Designing a nanobody against S-adenosylmethionine decarboxylase proenzyme

The target is S-adenosylmethionine decarboxylase proenzyme from Marinilabiliaceae, the precursor of an enzyme of polyamine synthesis. The binding site spans two helices and the residues flanking them.

Target sequence: MKEIQHKHLPPQIFNLKAWVVLVDESQLQKIFSDILSRAGFNVLDYSSHQFPVNGFSAFWLLAESHLAIHTFTNSGWCYVELSSCNKEKAFRFKELVKEALVKVTWDDEIKCSEPNTQYS

Starting nanobody sequence: QVQLQESGGGLVQAGGSLRLSCAASGRNVSKYNMAWFRQTPGKEREFVAAIIPSFGITLYADSVKGRLTISRGNAKNTVSLQMNVLKPDDTAVYYCAAIDPGGDDQTDYWGQGTQVTVSS

Co-folded model of the target and the binder:
Amino acid sequence: MKEIQHKHLPPQIFNLKAWVVLVDESQLQKIFSDILSRAGFNVLDYSSHQFPVNGFSAFWLLAESHLAIHTFTNSGWCYVELSSCNKEKAFRFKELVKEALVKVTWDDEIKCSEPNTQYS
Amino acid sequence: QVQLQESGGGLVQAGGSLRLSCAASGRNVSKYNMAWFRQTPGKEREFVAAIIPSFGITLYADSVKGRLTISRGNAKNTVSLQMNVLKPDDTAVYYCAAIDPGGDDQTDYWGQGTQVTVSS
Repeated sequence: MKEIQHKHLPPQIFNLKAWVVLVDESQLQKIFSDILSRAGFNVLDYSSHQFPVNGFSAFWLLAESHLAIHTFTNSGWCYVELSSCNKEKAFRFKELVKEALVKVTWDDEIKCSEPNTQYS
Repeated sequence: QVQLQESGGGLVQAGGSLRLSCAASGRNVSKYNMAWFRQTPGKEREFVAAIIPSFGITLYADSVKGRLTISRGNAKNTVSLQMNVLKPDDTAVYYCAAIDPGGDDQTDYWGQGTQVTVSS
């Protein structure tokens, strides 16, 4: 029954990485906050830092982990990285990004990281 | 399956205005993210503006925010780009795109482009 007791949160993290074509801070804050809400994430805190030459970075602390974004203003790209202990919310986040942004380049499929991937 | 035809390009002096139009045929595009991109020789297509129906928002590149306005006339299956306070740096071929929010790049539709030239 050990393999079936996964219904309580095992120590797993689901990661998603993407690039989107948007670098405006107010638009990014608005759209990603909306995406997180629609995906069912509980946002606990938001912080950002504006860099004089290279754009800005922003971070949403979530009850389920975090979302980070970094803009590269000269190229017009924003890097997006989600970390979530909730698989379903991570998949919904990916779907909503596809729906909300006009051009998305995905680094990879959602990856699962867990401590028991070593020798058993 | 969707054909997009841009119009309204031309030559204009710096500080001037143009209105681009994009007519869609073949099917109703109300669910698509309608967007404008632009391209100068030797560079990749650059995002300009988009309407995102499922989120009820419009998005703009940082370089055009406050000067360009995207809008939709649902009754005519068209999208427009009002371009104000034009600068020589806005010189480019402008492309209309219908971006399928649930699809990949192969399900997106592109127009043939219209030249905008801004003289100083």

With each chain numbered sequentially, the site lies within target V21 to R38 and E95 to V104. The nanobody's CDR2 loop rests against both helices, CDR3 meets target E99 and V102, and framework K65 forms a salt bridge with target D24. Every structure and binding effect here is a model's prediction, and experiments might show otherwise.

Each round mutates the parent, meaning the best nanobody so far. Residues belong to the nanobody unless marked as the target's.

1. S54 in CDR2 hydrogen-bonds to target E99 and, through its backbone, to target R38. Is binding preserved, improved or reduced following S54Y? Sharply reduced, the model predicts. No reliable pose emerges, so we can only infer that a ring is too bulky for this polar spot.

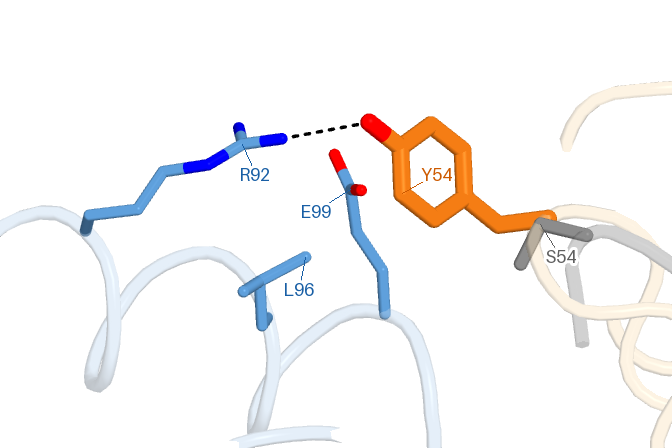
S54Y beside target R92, L96 and E99, with the old side chain gray, the new one orange and target residues blue. These views use one predicted model apiece and draw its polar contacts as dashes; the text counts only contacts that most of the models share.

2. G103 in CDR3 only grazes target K98. Does G103E cost us anything? No, predicted binding holds, and the parent stays. Glutamate also just grazes that lysine, apparently forming no useful salt bridge.

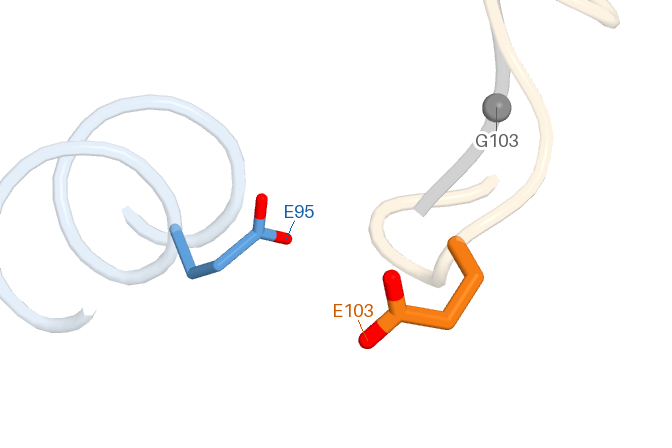
G103E near target E95, with the old binder overlaid on the new pose.

3. I52 in CDR2 rests on target A100, while G103 skims target K98. Would I52F with G103N make the binder better? Probably not; it looks far worse, and the model cannot place it with confidence. Phenylalanine may overcrowd a close fit, though neither mutation is tested alone.

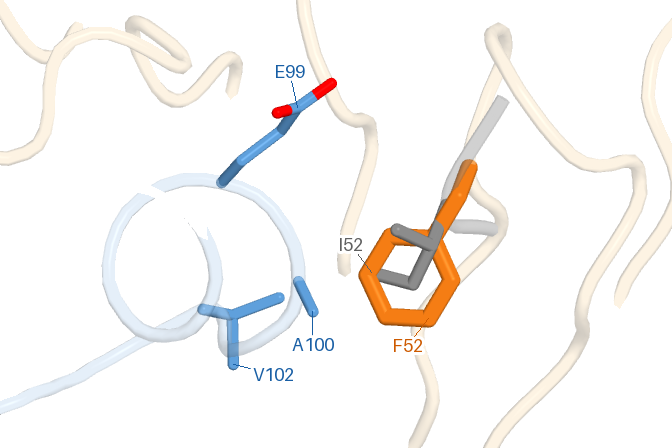
I52F overlaid on the parent's pose, with target E99, A100 and V102.

4. What verdict would you give S54W, which replaces the serine bonded to target R38 and E99? Unfavourable; predicted binding falls steeply, leaving no dependable pose. A second aromatic failure strengthens the inference that room here is limited.

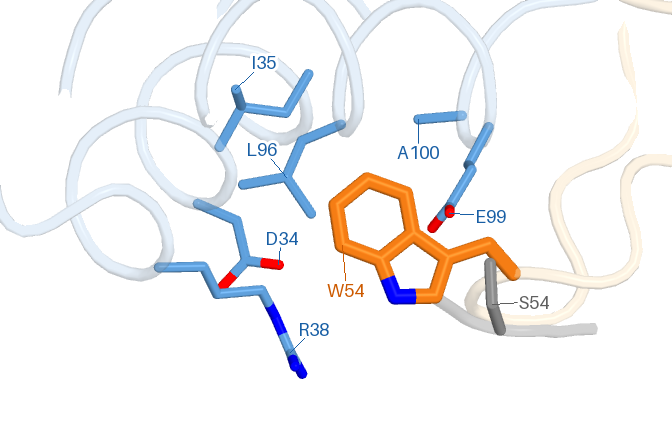
S54W with target D34, I35, R38, L96, E99 and A100.

5. Neither D105 nor D108 in CDR3 holds a steady target contact. Is binding preserved, improved or reduced following D105E with D108Y? Improved in the prediction, so both enter the parent. Y108 hydrogen-bonds to the backbone of target V102, while E105 only brushes target K98. G103 and Q106 also gain hydrogen bonds to that lysine. Tyrosine's reach may help seat the whole loop, but the credit belongs to the pair.

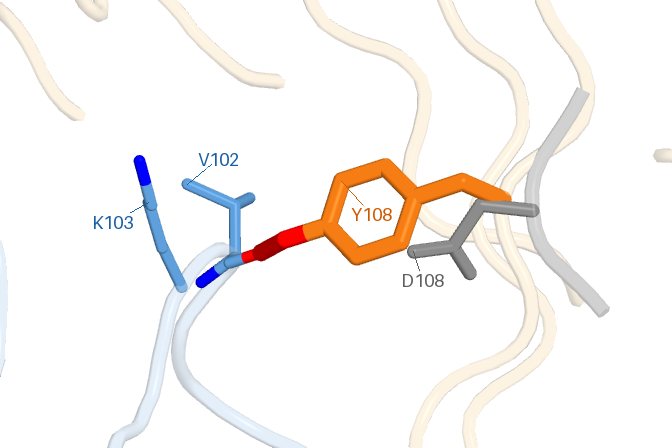
D108Y with target V102 and K103.

6. In CDR2, F55 nestles among target I31, D34, I35, R38, L96, E99 and A100, and I57 touches target I31. Does F55Y with I57A cost us anything? Yes, predicted binding weakens. Y55 loses target L96 and A57 has no steady partner, although packing on target V102 grows elsewhere. Either a hydroxyl in a greasy pocket or the shortened neighbour could be responsible.

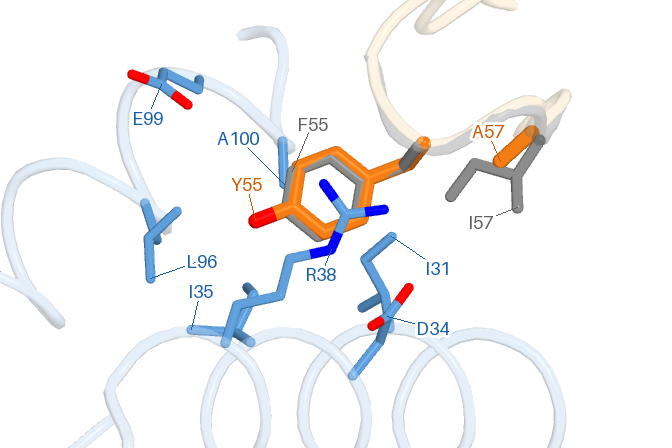
F55Y and I57A with target I31, D34, I35, R38, L96, E99 and A100.

7. In CDR3, P101 leans on target E99, and Q106 hydrogen-bonds to the backbone of target K98 and L101. Would P101T with Q106W make the binder better? Probably not; modelled binding looks unchanged, and the parent stays. T101 touches target K98 and E99, while W106 lies along target K98 and L101 to V104 without glutamine's bonds. Added packing may be balancing lost polar contacts.

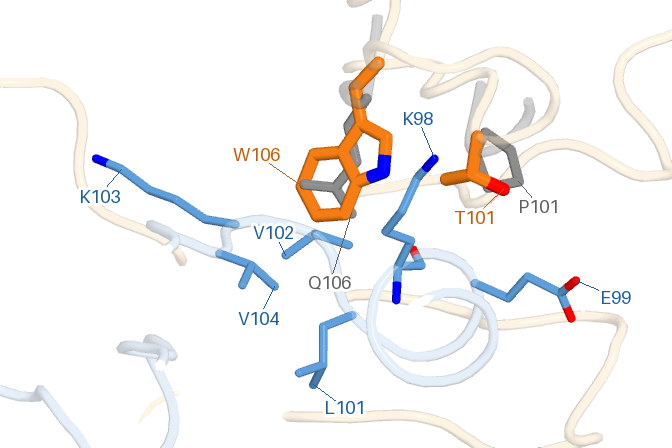
Q106W and P101T with target K98, E99 and L101 to V104.

8. Y108 hydrogen-bonds to the backbone of target V102. What verdict would you give Y108W? Unfavourable; computed binding goes down. Tryptophan rests against that valine without the bond, while nanobody I99 loses its packing there and Q106 its bond to target L101. Tyrosine's hydroxyl seems more useful than a bigger ring.

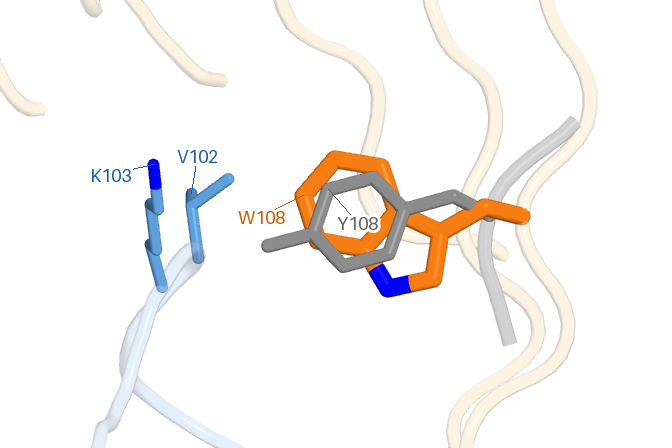
Y108W with target V102 and K103.

9. In the current parent, S54 holds only its backbone bond to target R38. Is binding preserved, improved or reduced following S54N? Preserved, by prediction, so serine stays. Asparagine keeps the bond, and Y108 gains packing on target V102. A modest polar side chain appears to fit where rings do not.

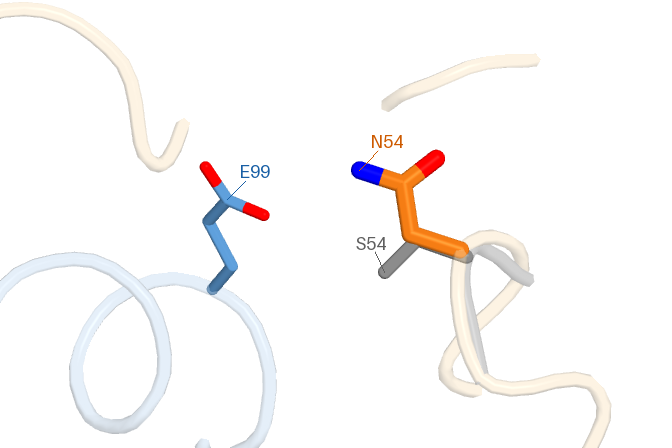
S54N with target E99.

10. S54 bonds to target R38, and D104 in CDR3 skirts target K98. Does S54Q with D104K cost us anything? No cost; expected binding holds, and the parent is unchanged. Q54 keeps the backbone bond and adds a hydrogen bond to target E99, while K104 stays peripheral. An exposed hydrogen bond may earn little because water competes for it.

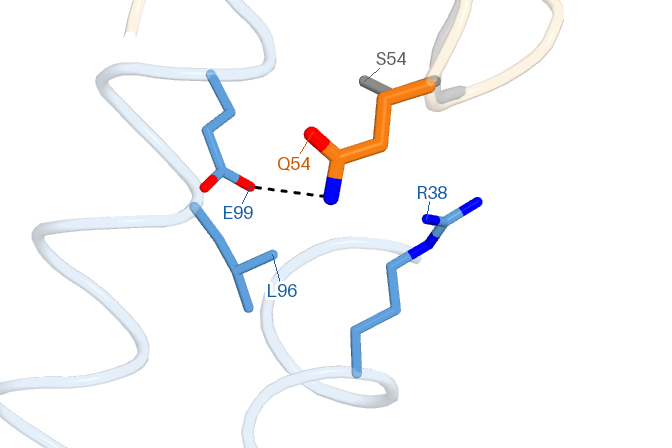
S54Q with target R38, L96 and E99.

11. A35 in CDR1 scarcely reaches target V102, and D104 scarcely reaches target K98. Would A35P with D104N make the binder better? Probably not; it looks worse in the model. P35 presses on the valine and N104 remains marginal, but Q106 loses its packing against target K98. Proline, lacking a backbone NH, may disturb the fold, though its effect is not isolated.

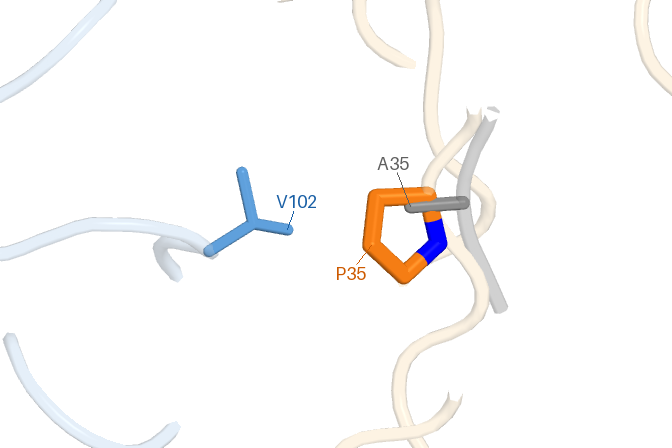
A35P with target V102.

12. L59 in CDR2 lightly touches target L22, Q27, A100 and L101, while Q106 bonds to the backbone of target K98 and L101. What verdict would you give L59V with Q106R? Very unfavourable; predicted binding drops far. V59 settles against target L22, but R106 finds no steady contact, and G103 and K65 lose hydrogen bonds. Losing glutamine's grip is a plausible cause, though valine may contribute.

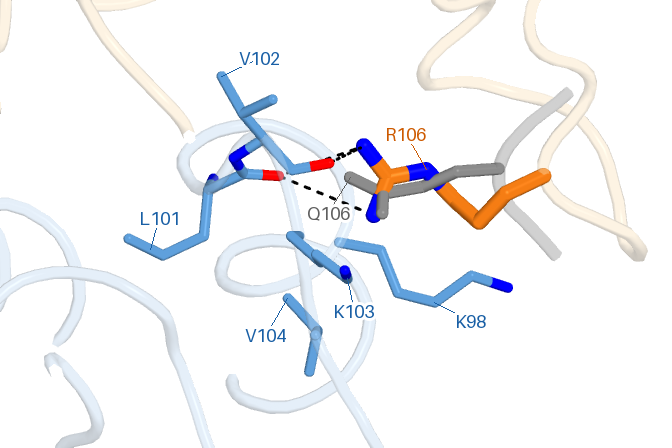
Q106R with target K98 and L101 to V104.

13. F55 fills the pocket between the target's helices. Is binding preserved, improved or reduced following F55L? Greatly reduced, according to the model. Leucine keeps target I31, R38 and A100 but loses target D34, I35, L96 and E99. Being hydrophobic is apparently not enough without the ring's breadth.

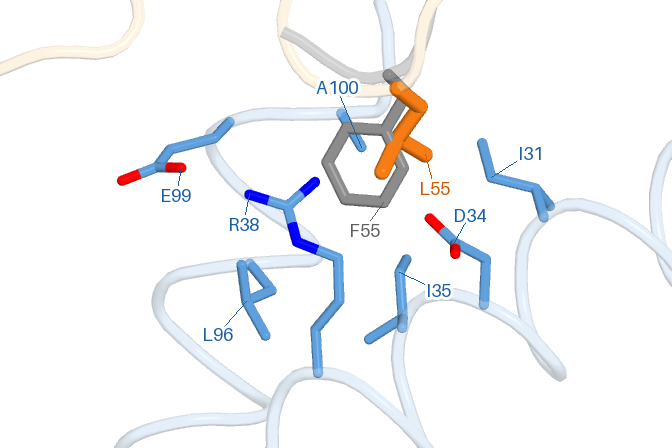
F55L with target I31, D34, I35, R38, L96, E99 and A100.

14. P101 rests against target E99. Does P101T alone cost us anything? No, it gains predicted binding and joins the parent. Threonine keeps that contact and adds packing and a backbone hydrogen bond to target K98, plausibly using the NH that proline lacks. F37, Q106 and Y108 now engage target K103, although Y108 gives up its bond to target V102. In hindsight, Q106W probably cancels this benefit in round 7.

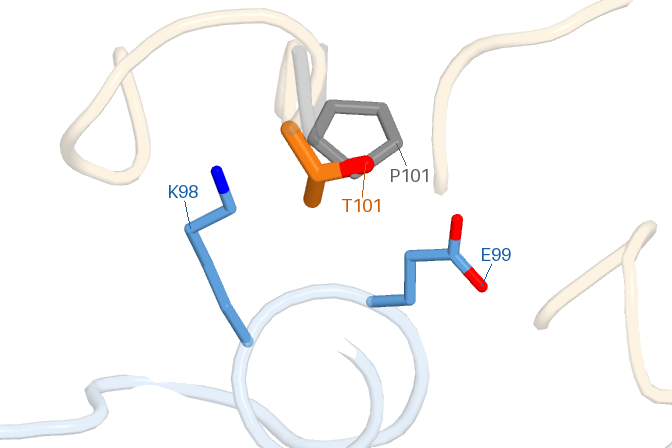
P101T with target K98 and E99.

15. T101 and G103 both bond to target K98 through their backbones. Would T101P with G103S make the binder better? Probably not; computed binding looks worse. Both bonds vanish, as does that of Q106 to target K103. Restoring proline undoes the previous gain and may explain the drop, leaving serine's share unknown.

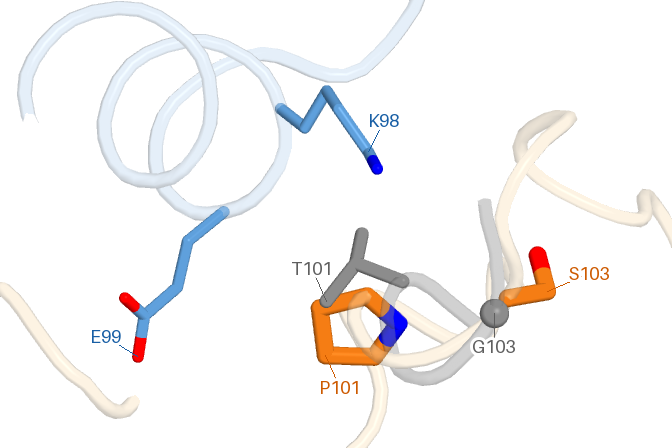
T101P and G103S with target K98 and E99.

16. G102 in CDR3 makes glancing contact with target K98. What verdict would you give G102R? Neutral; predicted binding is flat, so glycine stays. Arginine is just as peripheral and probably faces solvent. S54 and F55 regain contact with target E99 to no evident benefit.

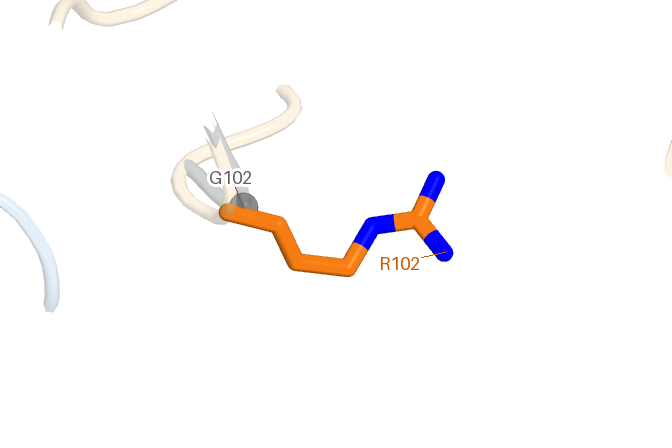
G102R, with no target residue close enough to draw.

17. A50 in CDR2 brushes target V102, and S54 bonds to target R38. Is binding preserved, improved or reduced following A50M with S54T? Reduced, the model suggests. M50 lies against target L101 and V102, and T54 adds a bond to target E99, but T101 loses its bond to target K98, and F37 and Q106 release target K103. Added bulk at either position may shift CDR3 from its seat.

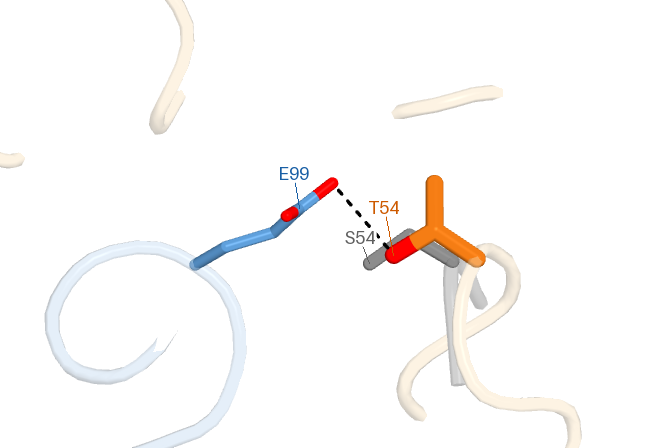
S54T with target E99.

The best design comes from round 14. It carries P101T, D105E and D108Y and is predicted, with a confident interface, to bind far better than the start.

Final sequence: QVQLQESGGGLVQAGGSLRLSCAASGRNVSKYNMAWFRQTPGKEREFVAAIIPSFGITLYADSVKGRLTISRGNAKNTVSLQMNVLKPDDTAVYYCAAIDTGGDEQTYYWGQGTQVTVSS

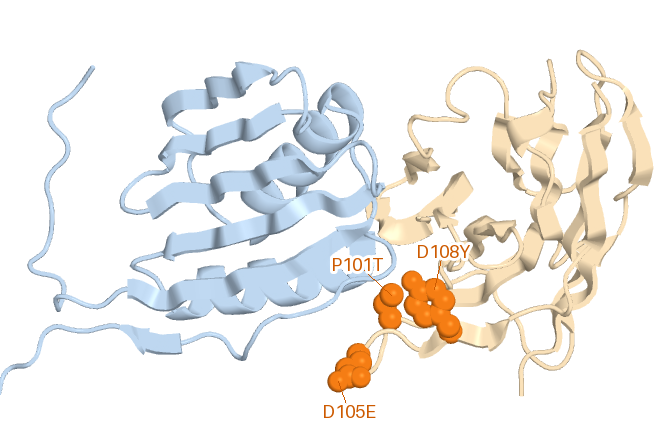
The final complex, with the target pale blue, the binder pale orange and side chains changed from the start as orange spheres.

The predictions favor a binder that fills the pocket between the helices and hydrogen-bonds along the target's backbone from K98 to V104. Phenylalanine suits position 55, flanked by isoleucines at 52 and 57. In CDR3, the preferred set is threonine at 101 against target K98, glutamine at 106 for its backbone-binding amide, and tyrosine at 108, which arrives with E105 and ends up bonded to target K103. In support, F37 and F47 cover target V102, N33 bonds to the backbone of target E99, and K65 pairs with target D24. Position 54 accepts serine, asparagine or glutamine.

They disfavor aromatic rings at 54, leucine at 55, proline at 101 and tryptophan at 108. Paired mutations also cast suspicion on extra bulk at 50 or 52, proline at 35, tyrosine at 55, alanine at 57 and replacing Q106. New charges at 102 to 104 show no predicted benefit, and extra packing seems not to pay when it displaces CDR3's hydrogen bonds.